# A minibinder on the helical face of a DUF1826 protein

The surface covered by the binder was a largely helical patch, bordered by loops, on a DUF1826 domain-containing protein from an uncultured Sphingomonas species. An 89-residue minibinder met it with side chains from four β-strands and nearby loops. All structures and outcomes described here were computed, and none was measured in an assay.

Target sequence: MSPLLAASWSSSSSTAVFPNDDRPDHVVTADTIDDLAAILGTGVNLAICPRVKEVRVPAERALASVDDVAFTAAVGSVGPHILEALFVAGYEPAVIPTIAADVAQLASCLGRIGDCASVDIRLDVIETDACRKFHADFVSVRLICTYVGAGTQWLSNDAAARLRAGADIGALPIRQLATGDVALFKGRRWADDGAIVHRSPPIAGTGARRLVLVIDPAREAQAADFDRA

Starting binder sequence: MDDYEIHPRQFRNPKRRRSGVLITLEDDDGNVVATFLVYWEDRDGDRRRDAPDLFNFFFDPDFSIRSVSIRINFDDDFDVDVDIDFDDD

Here is the predicted structure of the unmutated complex.
Amino acid sequence: MSPLLAASWSSSSSTAVFPNDDRPDHVVTADTIDDLAAILGTGVNLAICPRVKEVRVPAERALASVDDVAFTAAVGSVGPHILEALFVAGYEPAVIPTIAADVAQLASCLGRIGDCASVDIRLDVIETDACRKFHADFVSVRLICTYVGAGTQWLSNDAAARLRAGADIGALPIRQLATGDVALFKGRRWADDGAIVHRSPPIAGTGARRLVLVIDPAREAQAADFDRA
Amino acid sequence: MDDYEIHPRQFRNPKRRRSGVLITLEDDDGNVVATFLVYWEDRDGDRRRDAPDLFNFFFDPDFSIRSVSIRINFDDDFDVDVDIDFDDD
Repeated sequence: MSPLLAASWSSSSSTAVFPNDDRPDHVVTADTIDDLAAILGTGVNLAICPRVKEVRVPAERALASVDDVAFTAAVGSVGPHILEALFVAGYEPAVIPTIAADVAQLASCLGRIGDCASVDIRLDVIETDACRKFHADFVSVRLICTYVGAGTQWLSNDAAARLRAGADIGALPIRQLATGDVALFKGRRWADDGAIVHRSPPIAGTGARRLVLVIDPAREAQAADFDRA
Repeated sequence: MDDYEIHPRQFRNPKRRRSGVLITLEDDDGNVVATFLVYWEDRDGDRRRDAPDLFNFFFDPDFSIRSVSIRINFDDDFDVDVDIDFDDD
């Protein structure tokens, strides 16, 4: 028996996610969209609502034919804006009602929790090899949902601290949201150094496409000030 | 019975060959309570269409309406008239 060999065994590199469901104490699971208000708790920087109900979404291949969506609207006006934007962007009519209803609901949720009257909405198709660095956003709170494709990856606070101290990314336990999960992230405007650290999953060389919803309180993120690290 | 403000807005996407009317209903306070999307595909040689598709979206959970009839009238210059009848009996 070689205990030193077993003790020296390291995990494989890259995007491996530990199978252990040992959730850090700064992350909360919400049973409903309204329970995402748990993000307001002291020391919480990530709230996740797993979704048992399927939102009707485009087939991945159809994403090649749609344009990205971006707009700012008062929370109560998101519904009409997203309906028109989806139709103009080229989405199939069969999916437009359910996506629009979901986006409007999620915008209302962010408006209540973020105490904001207006939101910035983006619904982007990500189809390139954009292996992004782990980073924290400069917003107060951000809602994210991946409708199609691999979900956002995130680090526990401990893993993020080790990364900042120079640990190799391949040695860190990387966590990942499931497709359809709705998450609220605390950003640096709220939590400063306690903001959740995350990235887009690498999809290099696969031809895969992701459909990602991002909702922010209006006018918090600026392109010139965007920090991806 | 409250009156609603009805705001039709035509839109076109010639890249996707789609057109439609977005019809937004607002209450007296300016809140959006419902939206209807009526759309059709544009074709070369343009023939008038009698059968557009309709989707309705209710955003106020307290909004209740028994039926809605929407009449779309095309005129010669491609404009549409929208008549909406509510049945709240």

Each round made one swap in the running best, initially the starting binder, and compared the variant with it.

## The sheet over the target's helices

In the first round, predicted affinity after F57A stood below that of the running best. On the binder's fourth strand, F57 had rested against target L83 and P97, whereas the alanine variant could not be placed with confidence. Removing the ring probably left this nonpolar surface poorly covered.

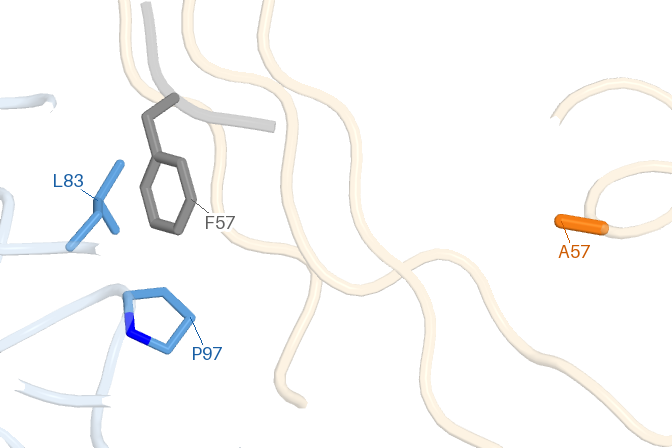
F57A overlaid on the earlier pose near target L83 and P97, with the old side chain gray, the new one orange and target residues blue. These views use one predicted model apiece and draw its polar contacts as dashes; a bond that most other predictions lack is treated as absent in the text.

Per the model, F59D probably lowered affinity. Binder loop residue F59 had lain over target G79, and with aspartate no reliable arrangement emerged. Glycine leaves a helix surface open to a flat ring, which a short, charged side chain would replace poorly.

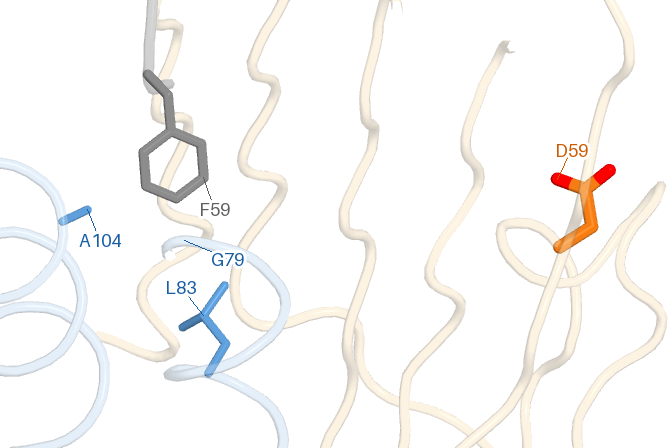
F59D overlaid on the earlier pose near target G79, L83 and A104.

The T35V variant was predicted to bind about as tightly as the running best. On the third strand, threonine had touched target L83; the similarly shaped valine also reached P80, while binder L22 lost its contact with that proline. The hydroxyl appeared dispensable, but the swap was not kept.

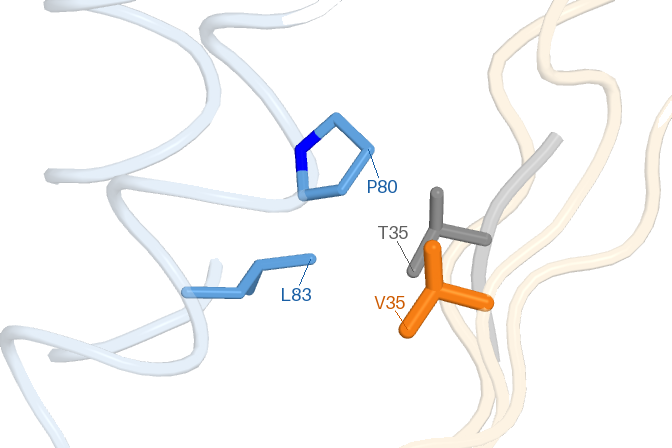
T35V beside target P80 and L83.

## Around target F87

When introduced into the binder, F11L greatly improved predicted binding and was carried forward. On the first strand, phenylalanine had met target F87, while leucine touched both F87 and E84. Binder R9 now lay against E84, and N13 gained a hydrogen bond to the F87 backbone. Binder R16 exchanged its backbone bond to target A89 for one to G90 and lost its salt bridge with D67. The smaller, more flexible leucine may have let this edge settle closer to the helix.

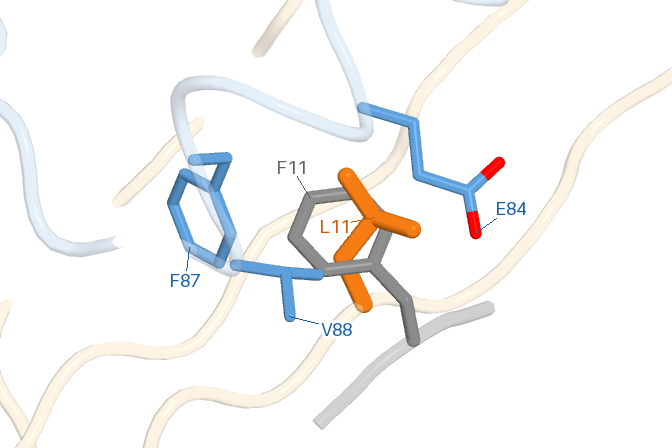
F11L among target E84, F87 and V88.

The predicted effect of L37I was a decrease in binding. Both side chains met target F87 from the third strand. Elsewhere, binder K15 gained a salt bridge with target D67 and binder F55 reached I96, while binder T35 lost P80. These mixed changes did not clearly explain the decline.

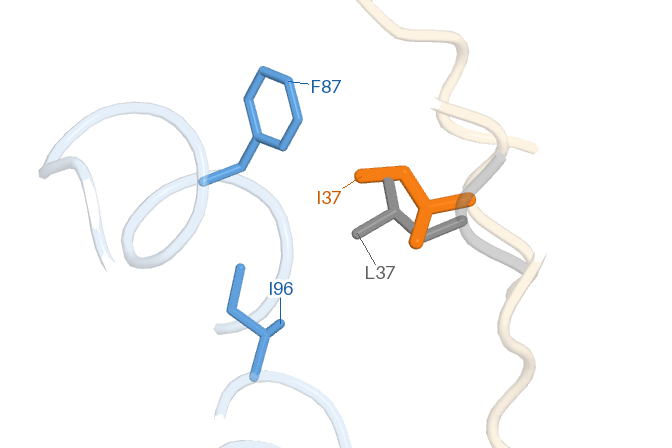
L37I with target F87 and I96.

Following N13R, the modelled complex showed severely impaired binding. The first-strand asparagine had hydrogen-bonded to the backbone of target F87 and V88, and the arginine variant had no dependable placement. A short amide suits backbone close at hand, where arginine was probably too long.

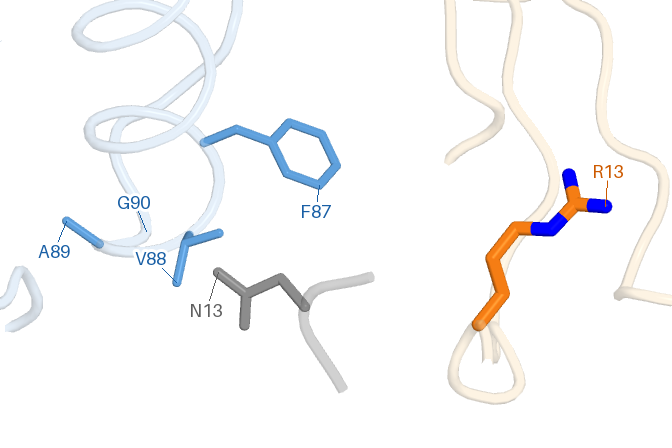
N13R overlaid on the earlier pose near target F87, V88, A89 and G90.

Computed affinity after G20A stood about level with the running best, so glycine stayed. This second-strand residue had only grazed target F87. Alanine made firmer contact, but binder L37 lost its own with the same ring, suggesting an even trade.

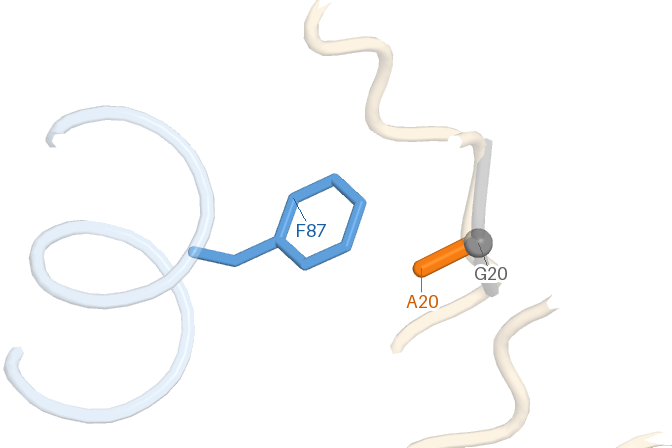
G20A beside target F87.

## Loops near target G79 and P80

According to the model, V32I probably left affinity much the same, and it was not retained. The loop valine had touched target P80, and the larger isoleucine extended to S77 as well. Binder F55 meanwhile lost contact with target P93, which may have offset the addition.

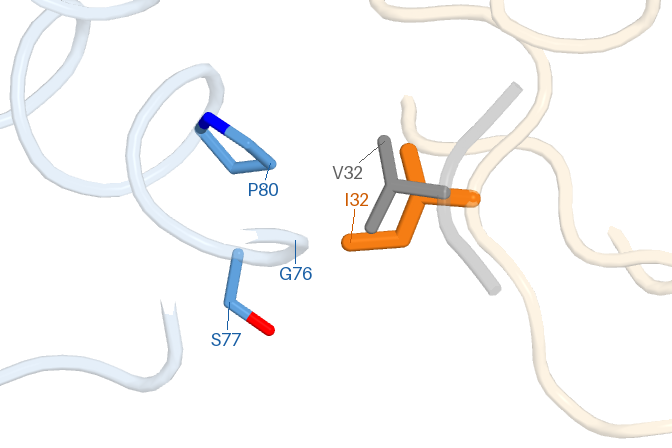
V32I near target G76, S77 and P80.

The F59W variant was predicted to bind more tightly than the running best and replaced it. Phenylalanine had by then covered target G79 and A104; tryptophan kept both and added P80. Together with the aspartate result, this suggested that the shallow, nonpolar patch favored a broad aromatic face.

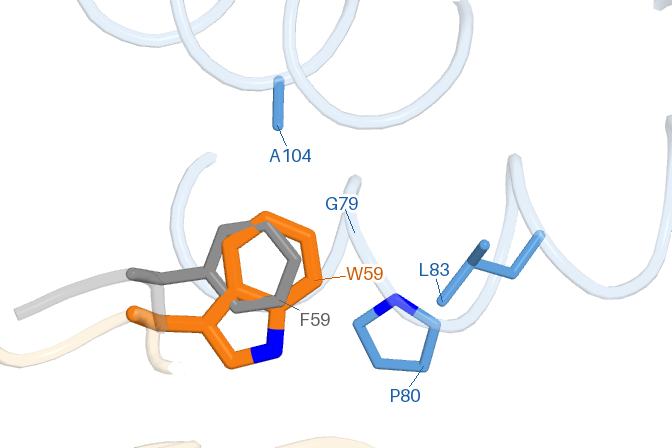
F59W against target G79, P80, L83 and A104.

## The edge facing the target's loop

Introduced into the binder now carrying F11L+F59W, N13R again sharply impaired predicted binding. Asparagine had still been bonded to the backbone of target F87 and V88, and arginine again left the binder's placement uncertain. The tryptophan elsewhere evidently could not compensate.

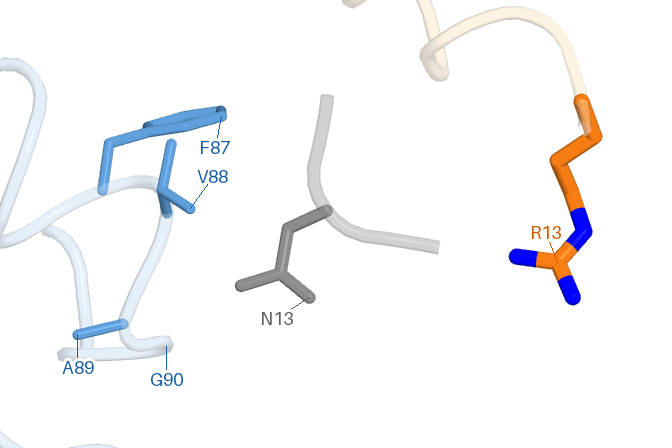
N13R in the W59 binder, overlaid on the earlier pose near target F87, V88, A89 and G90.

For G20P, the computed change was a large decrease in binding. Glycine had skimmed target F87, but proline made no lasting contact, and the binder moved. Binder K15 gained backbone bonds to target S65 and A89, while binder R9 stopped resting against E84, L11 lost F87, and N13 lost its bond to V88. Since alanine had been tolerated, the likely cause was proline's constrained backbone and missing amide hydrogen, both ill suited to a strand.

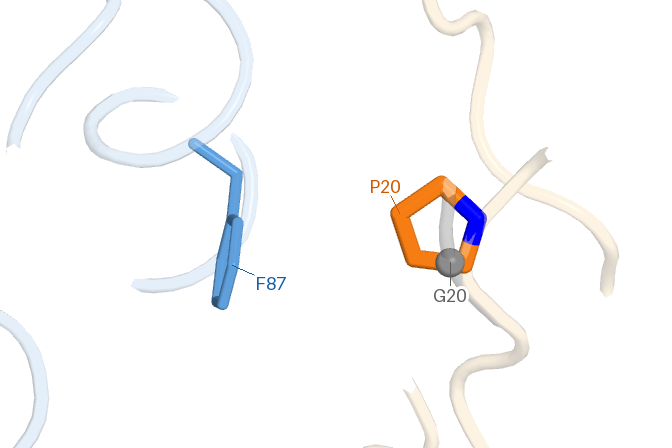
G20P beside target F87.

Following R16L, the complex showed weaker predicted binding. The loop arginine had lain against target G90 and hydrogen-bonded to the backbone of S65 and G90. Leucine preserved the touch on G90 but, lacking side-chain donors, lost both bonds, which plausibly accounted for the decline.

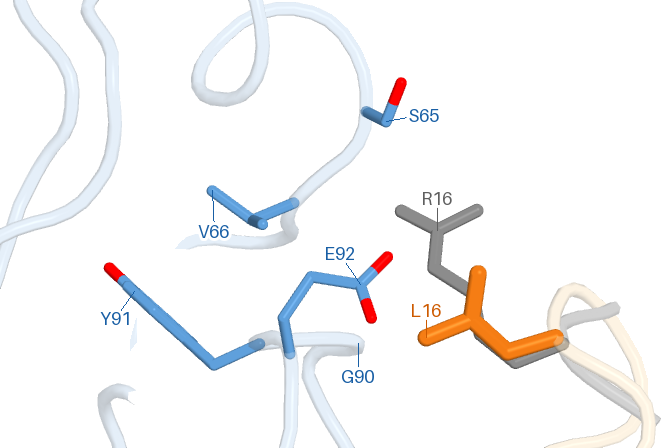
R16L near target S65, V66, G90, Y91 and E92.

## Strands facing the target's prolines

Predicted affinity after F55L stood close to that of the running best, which was left unchanged. Phenylalanine and leucine both met target P97 from the fourth strand, so an aromatic ring seemed unnecessary there.

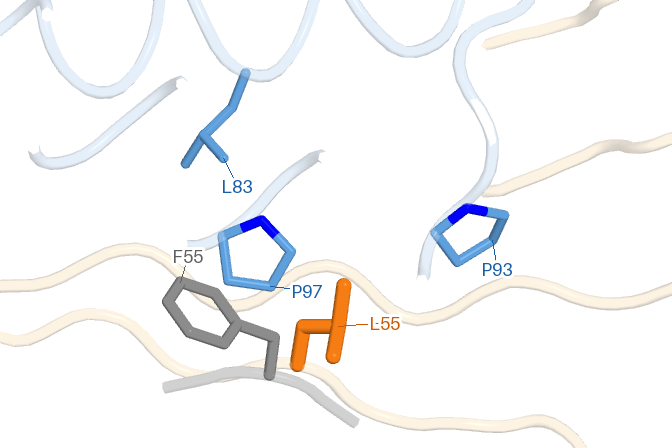
F55L near target L83, P93 and P97.

In the model, S19N probably lowered affinity by a wide margin. The second-strand serine had made only glancing contact with target F87. Asparagine hydrogen-bonded to target E92 and touched P93, but the binder was repositioned: R9 no longer lay against E84, R16 lost its bond to S65, and R18 left F87. The new contacts apparently cost more than they returned.

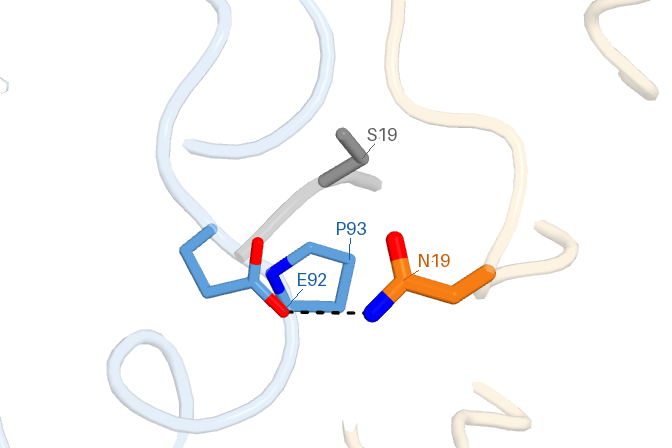
S19N near target E92 and P93, with the earlier binder overlaid on the new pose.

The F55V variant was expected to bind less tightly than the running best. Valine still touched target P97, as phenylalanine had, so the contacts alone did not explain this. Given that leucine had sufficed, the shorter valine perhaps filled the space less fully.

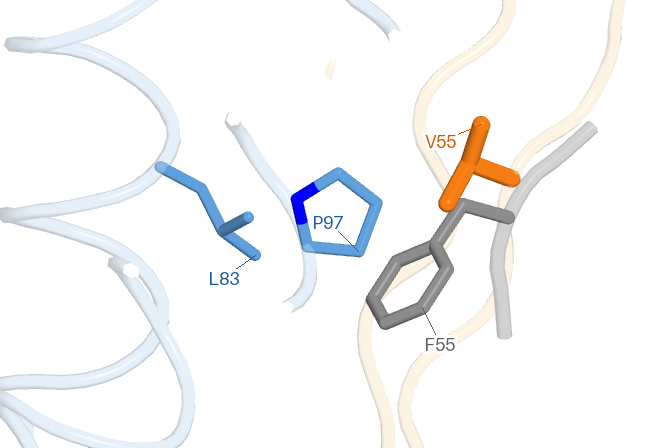
F55V near target L83 and P97.

When placed in this binder, T35L impaired modelled binding. Threonine had met target P80 and L83; leucine added G79, and binder L37 gained L83, but the binder sat differently on the target. Because valine had been tolerated earlier, leucine's extra length was a likelier cause than its nonpolar character.

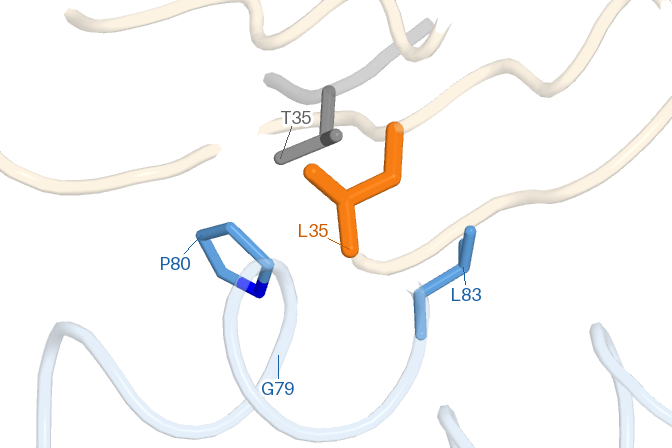
T35L against target G79, P80 and L83.

## The interface as a whole

The best design overall carried F11L+F59W. It had a confidently modelled interface and was predicted to bind far better than the starting binder.

Final binder sequence: MDDYEIHPRQLRNPKRRRSGVLITLEDDDGNVVATFLVYWEDRDGDRRRDAPDLFNFFWDPDFSIRSVSIRINFDDDFDVDVDIDFDDD

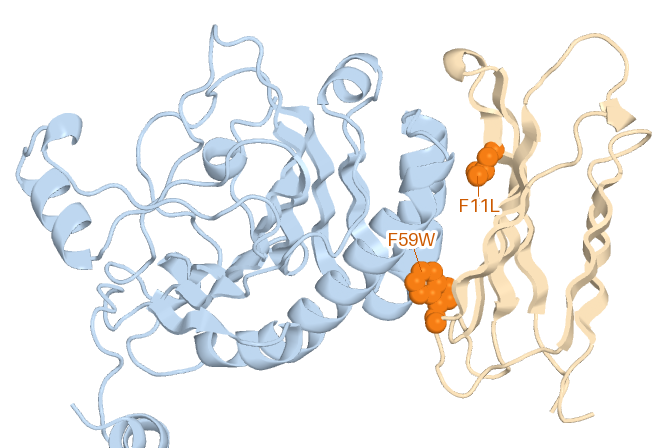
The final complex, with the target pale blue, the binder pale orange and the side chains changed by F11L+F59W as orange spheres.

The predictions favored nonpolar cover over the target's helices. Binder position 11 preferred leucine to phenylalanine beside target E84 and F87, and position 59 did best with tryptophan across G79, P80 and A104. Position 57, which finally met target A101, needed more than alanine, while position 55 accepted phenylalanine or leucine against P97. Threonine or valine suited position 35, leucine suited 37, and valine or isoleucine suited 32. Binder R18, L22 and Y39 also lined the interface but were never varied.

Along the polar edge, the predictions favored hydrogen bonds to the target's backbone, from binder N13 to F87 and V88 and from binder R16 to S65 and G90. Salt bridges from binder R9 to target E84 and from binder R18 to target E92 accompanied them, although neither was tested directly. Small residues suited the second strand, with serine at 19 and glycine or alanine at 20.

The models argued most strongly against arginine at binder position 13, asparagine at 19 and proline at 20. They also disfavored leucine at 16 or 35, isoleucine at 37, valine at 55 and aspartate at 59. Added contacts were no guarantee of better predicted binding, particularly when they came with a displacement of the binder.